Student: The target is sigma-70 region 2 from Mobiluncus, and the binder is an antibody Fv, numbered sequentially along each chain.

Target sequence: MSTASHDEQWFERVFAEHGTAIVRFLYRRGAYSDAEDLAAEVFTVMWRKKAEVPDGAELPWLYKTAGLTLANWYRKKKSLPMGDNQESLDSTDFSDPAQLVVEDQGMRAALLSLSERDREIILAVAWEGLSGNALAQYLGVSRSAADAALSRARKRLEEAIENNTS

Starting design: VH: EVQLVQSGAEVKKPGSSVKVSCKASGGLIDNYEISWVRQAPGQGLEWMGGIQPILDTTNYAQKFQGRVTITADESTSTAYMELSSLRSEDTAVYYCARGFFMSRDEPIWGQGTLVTVSS VL: NFMLTQPHSVSESPGKTVTISCTRSSGSIGGNEVYWYQQRPGSAPTTVIYRSKKRPSGVPDRFSGSIDSSSNSASLTISGLKTEDEADYYCQSYSDSDNIEVFGGGTKLTVL

Here is the predicted structure of the unmutated complex.
Amino acid sequence: MSTASHDEQWFERVFAEHGTAIVRFLYRRGAYSDAEDLAAEVFTVMWRKKAEVPDGAELPWLYKTAGLTLANWYRKKKSLPMGDNQESLDSTDFSDPAQLVVEDQGMRAALLSLSERDREIILAVAWEGLSGNALAQYLGVSRSAADAALSRARKRLEEAIENNTS
Amino acid sequence: EVQLVQSGAEVKKPGSSVKVSCKASGGLIDNYEISWVRQAPGQGLEWMGGIQPILDTTNYAQKFQGRVTITADESTSTAYMELSSLRSEDTAVYYCARGFFMSRDEPIWGQGTLVTVSS
Amino acid sequence: NFMLTQPHSVSESPGKTVTISCTRSSGSIGGNEVYWYQQRPGSAPTTVIYRSKKRPSGVPDRFSGSIDSSSNSASLTISGLKTEDEADYYCQSYSDSDNIEVFGGGTKLTVL
């Protein structure tokens, strides 16, 4: 119940319940074959920060931490040697459009036209099912700010879809 | 709208320590890397170090390794920089900033804190 | 690690265009994003370009950023110069090898 009871059994339960969701989150955002290793890093952080993980709200906390871990991974990945014709995707944005797994070409084009912030909000709702307080926790803002941000992101997505289908 | 508000100016003697705070208002600090940058009178900007509060990762410029400690308190949305064994050449304006790393948004700077080290 | 080298000062007349260079000493300038800060006397820095080419809300579109792989440099271009643009300008980029942020030495822009 309290964070003081966050022991090995709590960790194993949370890992069993949410491990696959975290791997999927990372895979969908371009980690692919590295998704499992990055998920392991996320749960390592959860264990180290176990006193600070909100009881009953572990999954939104894990998604937030996964996003940070992914951004760090993209930053370090760009340090690797590259060929002469490297097209730069110099972004610490973990929702980088070039890395998205989206099959519908019209929807993909609409998502690519959004700001990085709006796109991440839409994907967090559509893919991870975050809403209300969970979305607010994920975004690091108040509930009312999260609701307003989602409303604006949805409106801009609808406009982008209309522009791409005309 | 997020603002970074720093603690007030300080006057210190050589050999002492100073701890500067940086509080985010209108937002949280745990989604960002929080950095500390100083500027001596008439000089340029010099990065000292940074922290990512959730990942619990810190990095320090080698020049300050062993003298600087950067911490964060997520519950109060406040970051801290402590510089020990002060010398007169540590007289500078100290800035916090968020978003040099792990940010989709532009970096935001605090207003600065003047630390004067004099005997 | 690497250094970012900027000219110490540049000057130009109102209405003209100035370009401030930021040359990376080793490794590719395109390997990490470049940021540009404006600092007026007595004030904290403010961001005028982030992620190499992006402009924050409220920054006039006469400010632009670019990368030139052949000279291994980034540039801040300010067109239609105004007297209010007189400030110090700093570039900044991340060093992967040392996990540090590197600032250029700064450029004093004078508008006369």

How does this design sit?

Tutor: All structures and outcomes here are computed predictions, and none comes from an assay. Heavy Ile54 and Leu55 in CDR-H2 rest against target Leu68, while heavy Phe101 and Met102 in CDR-H3 lie against target Asn72. Acidic residues meet the target's basic ones: heavy Asp30 pairs with Lys64, heavy Asp56 with Arg48, heavy Glu74 with Lys49, and heavy Glu33 and light Glu101 with Arg75. This is our reference until a design scores above it, and each swap is made on the current reference.

Student: What does swapping heavy methionine 102 to isoleucine do? The methionine touches target Asn72.

Tutor: Predicted affinity increases, and this design becomes the reference. The isoleucine sits against target Ala71 instead. A shorter, branched hydrophobic side chain may fit this helix with less flexibility to lose.

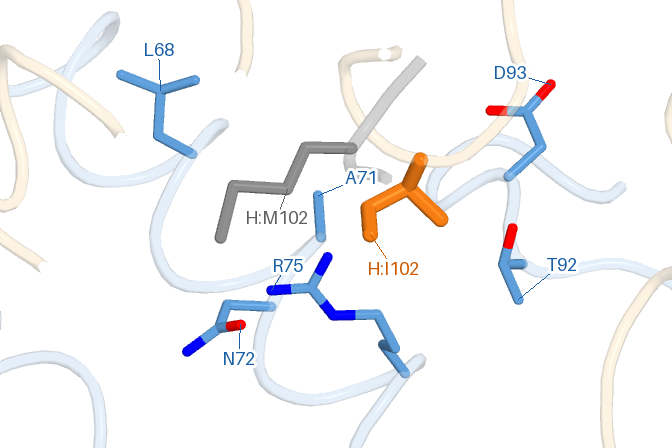
Heavy methionine 102 to isoleucine near target Ala71 and Asn72, with the old side chain gray, the new one orange and target residues blue. Each close-up shows one of several predicted models, with close polar atoms joined by dashes; the description keeps to bonds found in a majority of the models.

Student: Heavy Asn31 in CDR-H1 hydrogen bonds to target Lys64 and the backbone of target Tyr138 and Leu139. What about asparagine 31 to methionine?

Tutor: That scores far below the reference, so asparagine stays. The binder cannot be placed reliably, leaving no contacts to interpret. Presumably methionine cannot replace the hydrogen bonding of the small amide.

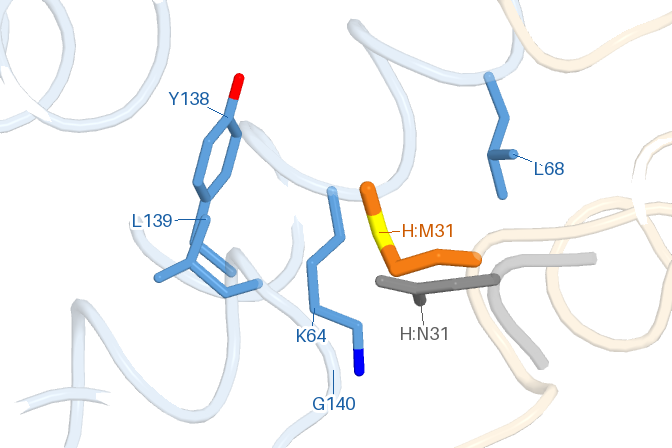
Heavy asparagine 31 to methionine, with target Lys64, Tyr138 and Leu139.

Student: And light glutamate 101 to tyrosine, in CDR-L3? In the current reference, the glutamate no longer holds a lasting contact with the target.

Tutor: The swap is predicted to be advantageous and is carried forward. Tyrosine hydrogen bonds to target Arg75, perhaps because its long, rigid side chain holds a hydroxyl within reach. Light Asp96 also gains a hydrogen bond to target Ser79, although heavy Asn31 loses those to target Lys64 and Leu139, and heavy Arg104 loses a salt bridge to target Glu120.

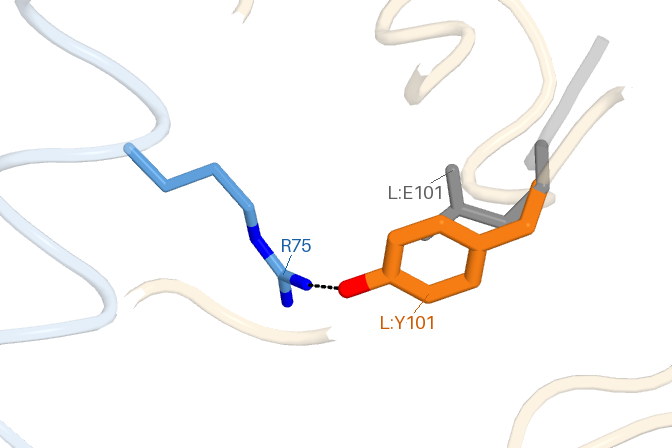
Light glutamate 101 to tyrosine beside target Arg75.

Student: Light Gly30 in CDR-L1 only grazes target Lys78 and Gln86. How does glycine 30 to threonine fare?

Tutor: Predicted affinity is about the same, and the reference stands. Threonine leans on target Gln86, while heavy Asn31 loses contact with target Gly140 and the backbone of Gln137. The gain may be too peripheral to matter, or offset by the losses.

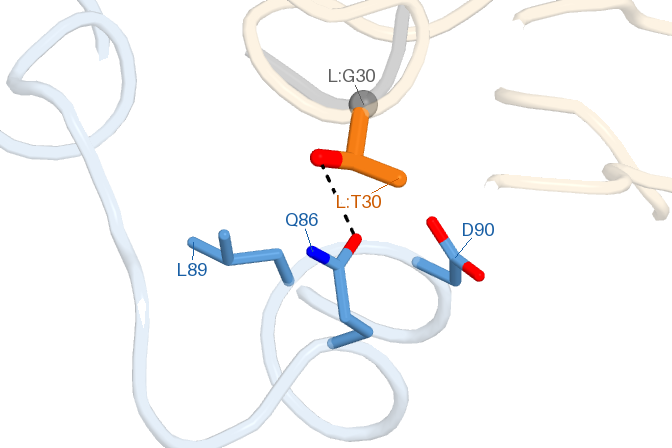
Light glycine 30 to threonine, with target Gln86, Leu89 and Asp90.

Student: What about heavy aspartate 30 to arginine? The aspartate forms a salt bridge with target Lys64.

Tutor: Predicted affinity is far lower, so aspartate is kept. No reliable bound arrangement emerges. The likely cause is charge reversal, which puts a bulky positive group where a negative one complemented the lysine.

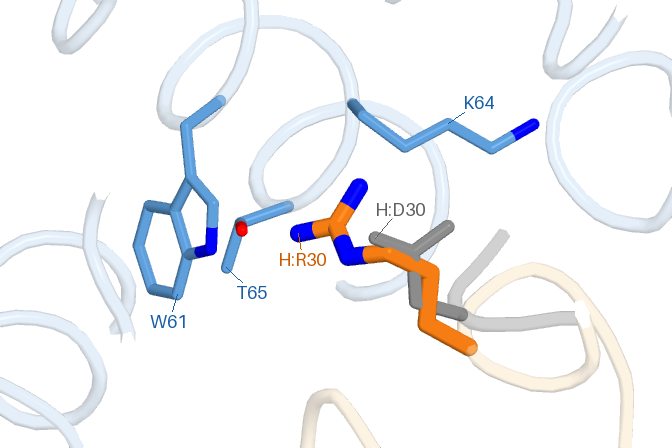
Heavy aspartate 30 to arginine, with target Trp61, Lys64 and Thr65.

Student: Back at the glycine that skims target Lys78 and Gln86, what does light glycine 30 to histidine do?

Tutor: It scores level with the reference and is not adopted. Histidine only brushes target Ser88, Leu89 and Asp90. Elsewhere, heavy Arg104 regains its salt bridge with target Glu120, while light Arg51 approaches the similarly charged target Lys78. Those effects may cancel.

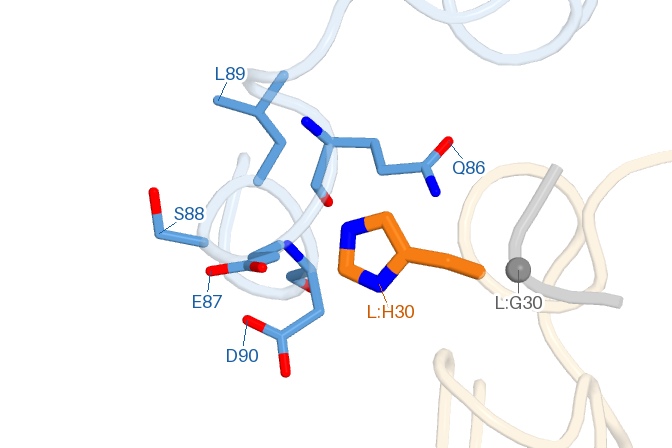
Light glycine 30 to histidine, with target Ser88, Leu89 and Asp90.

Student: Heavy Ser103 in CDR-H3 has no consistent partner on the target. What happens with serine 103 to isoleucine?

Tutor: Predicted affinity increases greatly, making this the new reference. Isoleucine lies against target Arg117 and Glu120, whose side chains offer nonpolar carbon behind their charged tips. The binder also settles differently: heavy Phe101 leaves target Ala71 and Asn72 for Gly67 and Tyr138, and heavy Gln52 meets target Leu68. The benefit probably reflects both the added packing and this rearrangement.

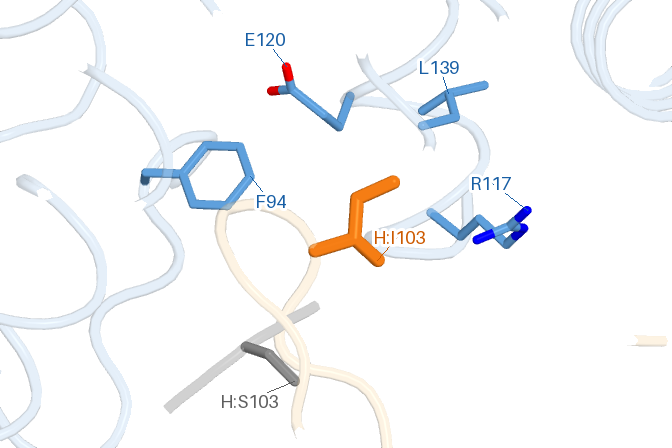
Heavy serine 103 to isoleucine near target Arg117 and Glu120, with the old binder laid onto the new pose.

Student: And light proline 56 to glutamine? That CDR-L2 proline makes no persistent contact with the target.

Tutor: It is predicted to be tolerated, with no real gain, so the reference remains. Glutamine finds no partner either, and the position seems too distant to matter.

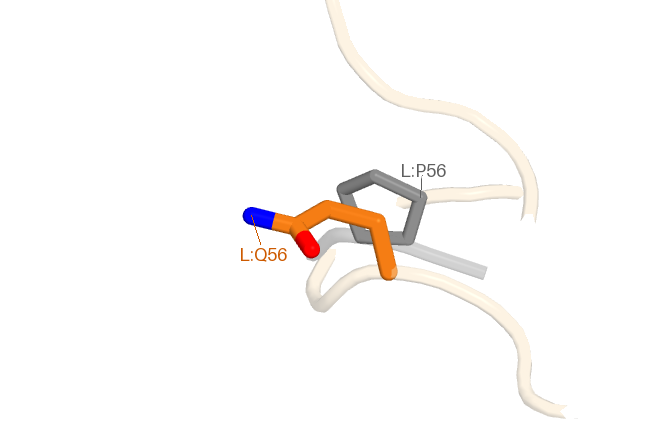
Light proline 56 to glutamine, with no target residue close enough to draw.

Student: Light Tyr101 hydrogen bonds to target Arg75. What follows from tyrosine 101 to aspartate?

Tutor: Predicted affinity decreases sharply, and tyrosine stays. Despite its complementary charge, aspartate fails to engage the arginine. Heavy Phe101 loses target Gly67 and Tyr138, and heavy Gln52 loses target Leu68. New contacts, including a hydrogen bond from heavy Asn31 to target Lys64, evidently do not compensate. Since glutamate also scores below tyrosine, reach and shape seem to count for more than charge here.

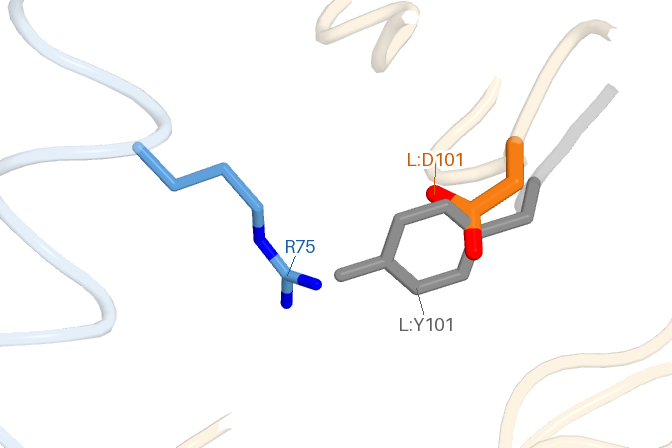
Light tyrosine 101 to aspartate beside target Arg75.

Student: In the same loop, light Asp96 rests against target Lys76. How about aspartate 96 to serine?

Tutor: That design scores below the reference and is set aside. Serine makes only glancing contact with target Arg75 and Lys76. Being smaller and neutral, it probably gives up both packing and attraction to this basic patch.

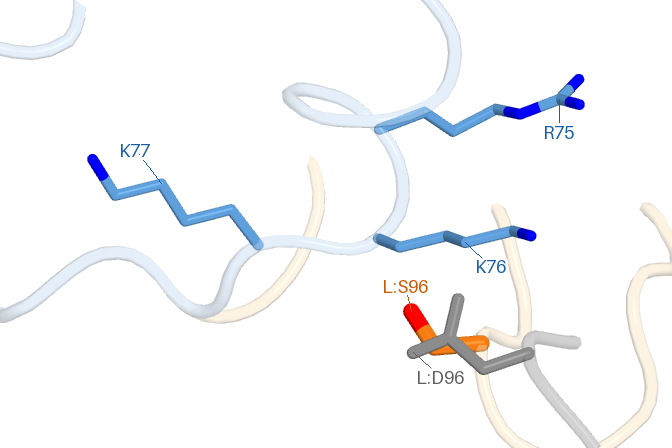
Light aspartate 96 to serine, with target Arg75, Lys76 and Lys77.

Student: Light Lys54 in CDR-L2 forms a salt bridge with target Glu116. What does lysine 54 to tyrosine do?

Tutor: Predicted affinity hardly moves, and the reference is retained. Tyrosine has no stable contact with the target, which suggests that the lost bridge contributes little.

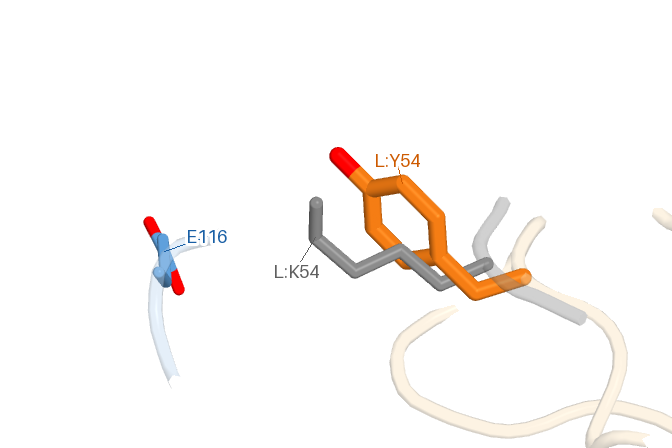
Light lysine 54 to tyrosine near target Glu116.

Student: And light lysine 54 to alanine, starting from that same salt bridge?

Tutor: This too scores about even, so lysine remains. Alanine does not engage the target. With a large and a small replacement both tolerated, the bridge looks dispensable, perhaps because light Arg51 also pairs with target Glu116.

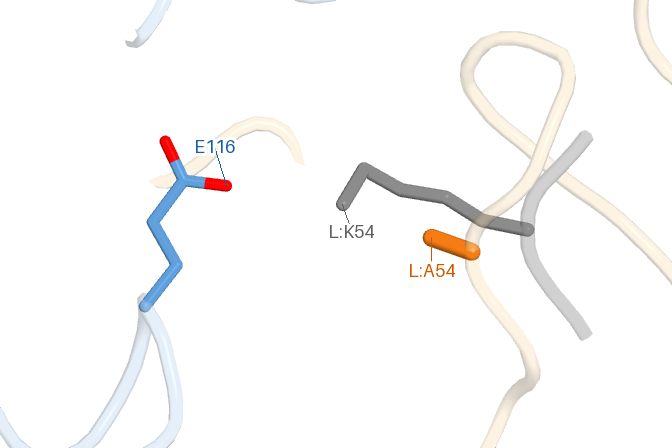
Light lysine 54 to alanine near target Glu116.

Student: What about heavy isoleucine 34 to valine? This CDR-H1 isoleucine has no regular contact with the target.

Tutor: The swap is predicted to be neutral and is not carried forward. Valine also stays out of the interface, and as a similar branched residue it probably preserves the local structure.

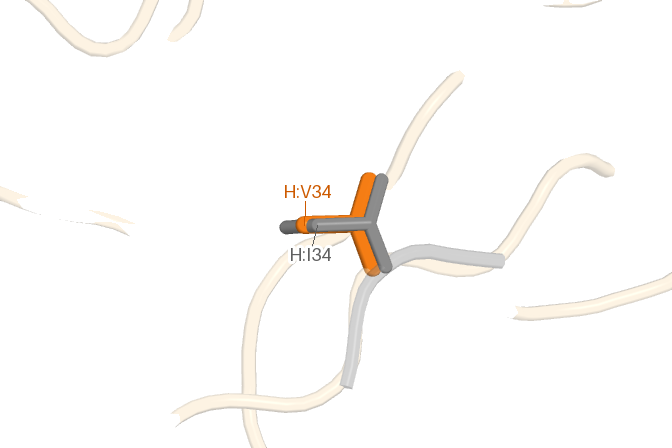
Heavy isoleucine 34 to valine, with no target residue near enough to draw.

Student: In the present reference, light Gly30 has no settled contact with the target. How does glycine 30 to serine compare?

Tutor: Predicted affinity is essentially unchanged, and glycine stays. Serine gains no partner, and the bridge from light Lys54 to target Glu116 disappears, again at no evident cost. Together with threonine and histidine, this suggests a permissive position at the rim.

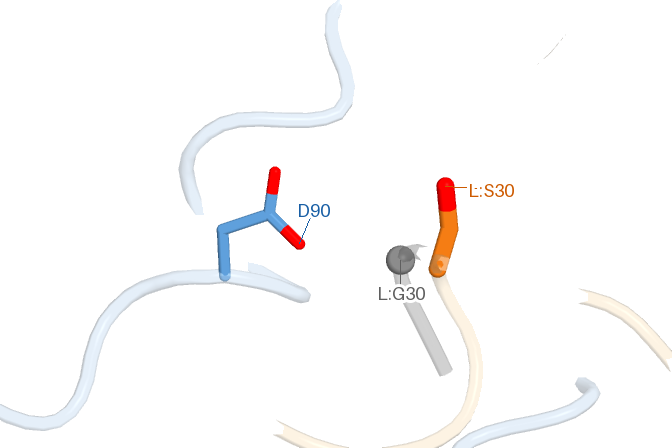
Light glycine 30 to serine near target Asp90.

Student: Heavy Asn31 now lies against target Lys64 and hydrogen bonds to the backbone of target Tyr138. What about asparagine 31 to aspartate?

Tutor: It is predicted to be severely damaging, so the reference holds. Aspartate still touches target Lys64, but the backbone bond is gone and the binder moves. Heavy Leu28 loses its contact with target Gln137 and its backbone bond to Gly140, heavy Tyr32 loses its bond to target Leu139, and heavy Phe101 returns to target Ala71, Asn72 and Arg75. Asparagine's side chain can donate a hydrogen bond to a backbone carbonyl, whereas those of aspartate and methionine cannot, which could explain both results.

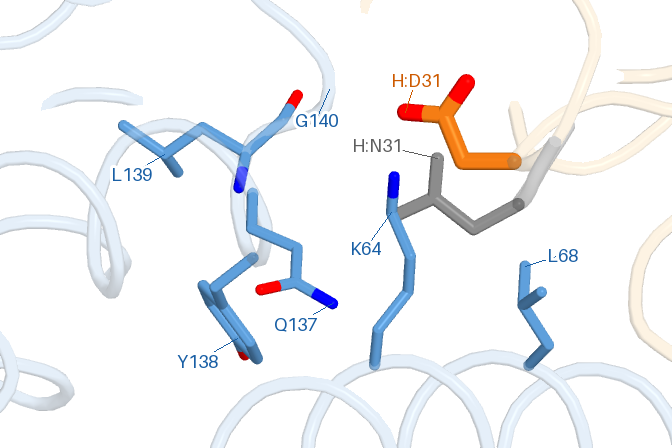
Heavy asparagine 31 to aspartate, with target Lys64 and Gln137 through Gly140.

Student: Which design comes out best overall?

Tutor: The one combining heavy methionine 102 to isoleucine, light glutamate 101 to tyrosine and heavy serine 103 to isoleucine. It scores far above the start, and its interface is predicted with confidence.

Final design: VH: EVQLVQSGAEVKKPGSSVKVSCKASGGLIDNYEISWVRQAPGQGLEWMGGIQPILDTTNYAQKFQGRVTITADESTSTAYMELSSLRSEDTAVYYCARGFFIIRDEPIWGQGTLVTVSS VL: NFMLTQPHSVSESPGKTVTISCTRSSGSIGGNEVYWYQQRPGSAPTTVIYRSKKRPSGVPDRFSGSIDSSSNSASLTISGLKTEDEADYYCQSYSDSDNIYVFGGGTKLTVL

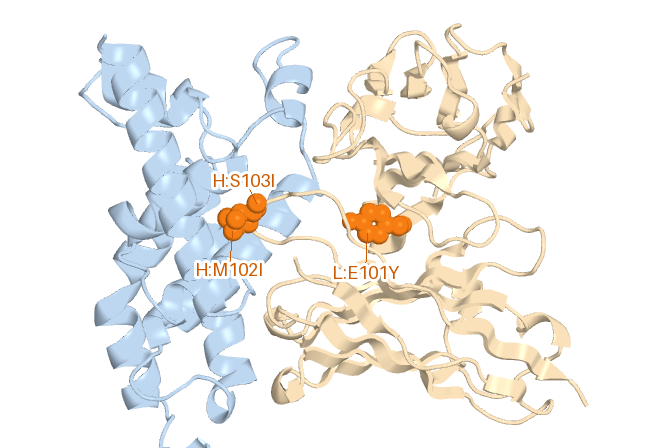
The whole final complex, with the target pale blue, the binder pale orange and side chains that differ from the start as orange spheres.

Student: So what does this target want from a binder?

Tutor: The predictions favor branched hydrophobic residues in CDR-H3. In the final pose, heavy Ile102 nestles among target Phe25, Arg29, Gly67, Leu70, Glu120 and Tyr138, while heavy Ile103 covers target Arg117 and Glu120. In CDR-H1 they favor an acid at heavy 30 for target Lys64, and a small amide at heavy 31 for the backbone of target Tyr138. In CDR-L3 they favor tyrosine at light 101 for target Arg75 and aspartate at light 96 beside target Lys76. Heavy Ile54, Leu55 and Phe101 add nonpolar contact, though no swap tests them.

Light 30, 54 and 56 and heavy 34 accept the swaps tried without predicted benefit. What the predictions disfavor is a positive charge at heavy 30, loss of the hydrogen bond donor at heavy 31, trimming light 96 to serine, and choosing an acid at light 101 simply because an arginine is nearby.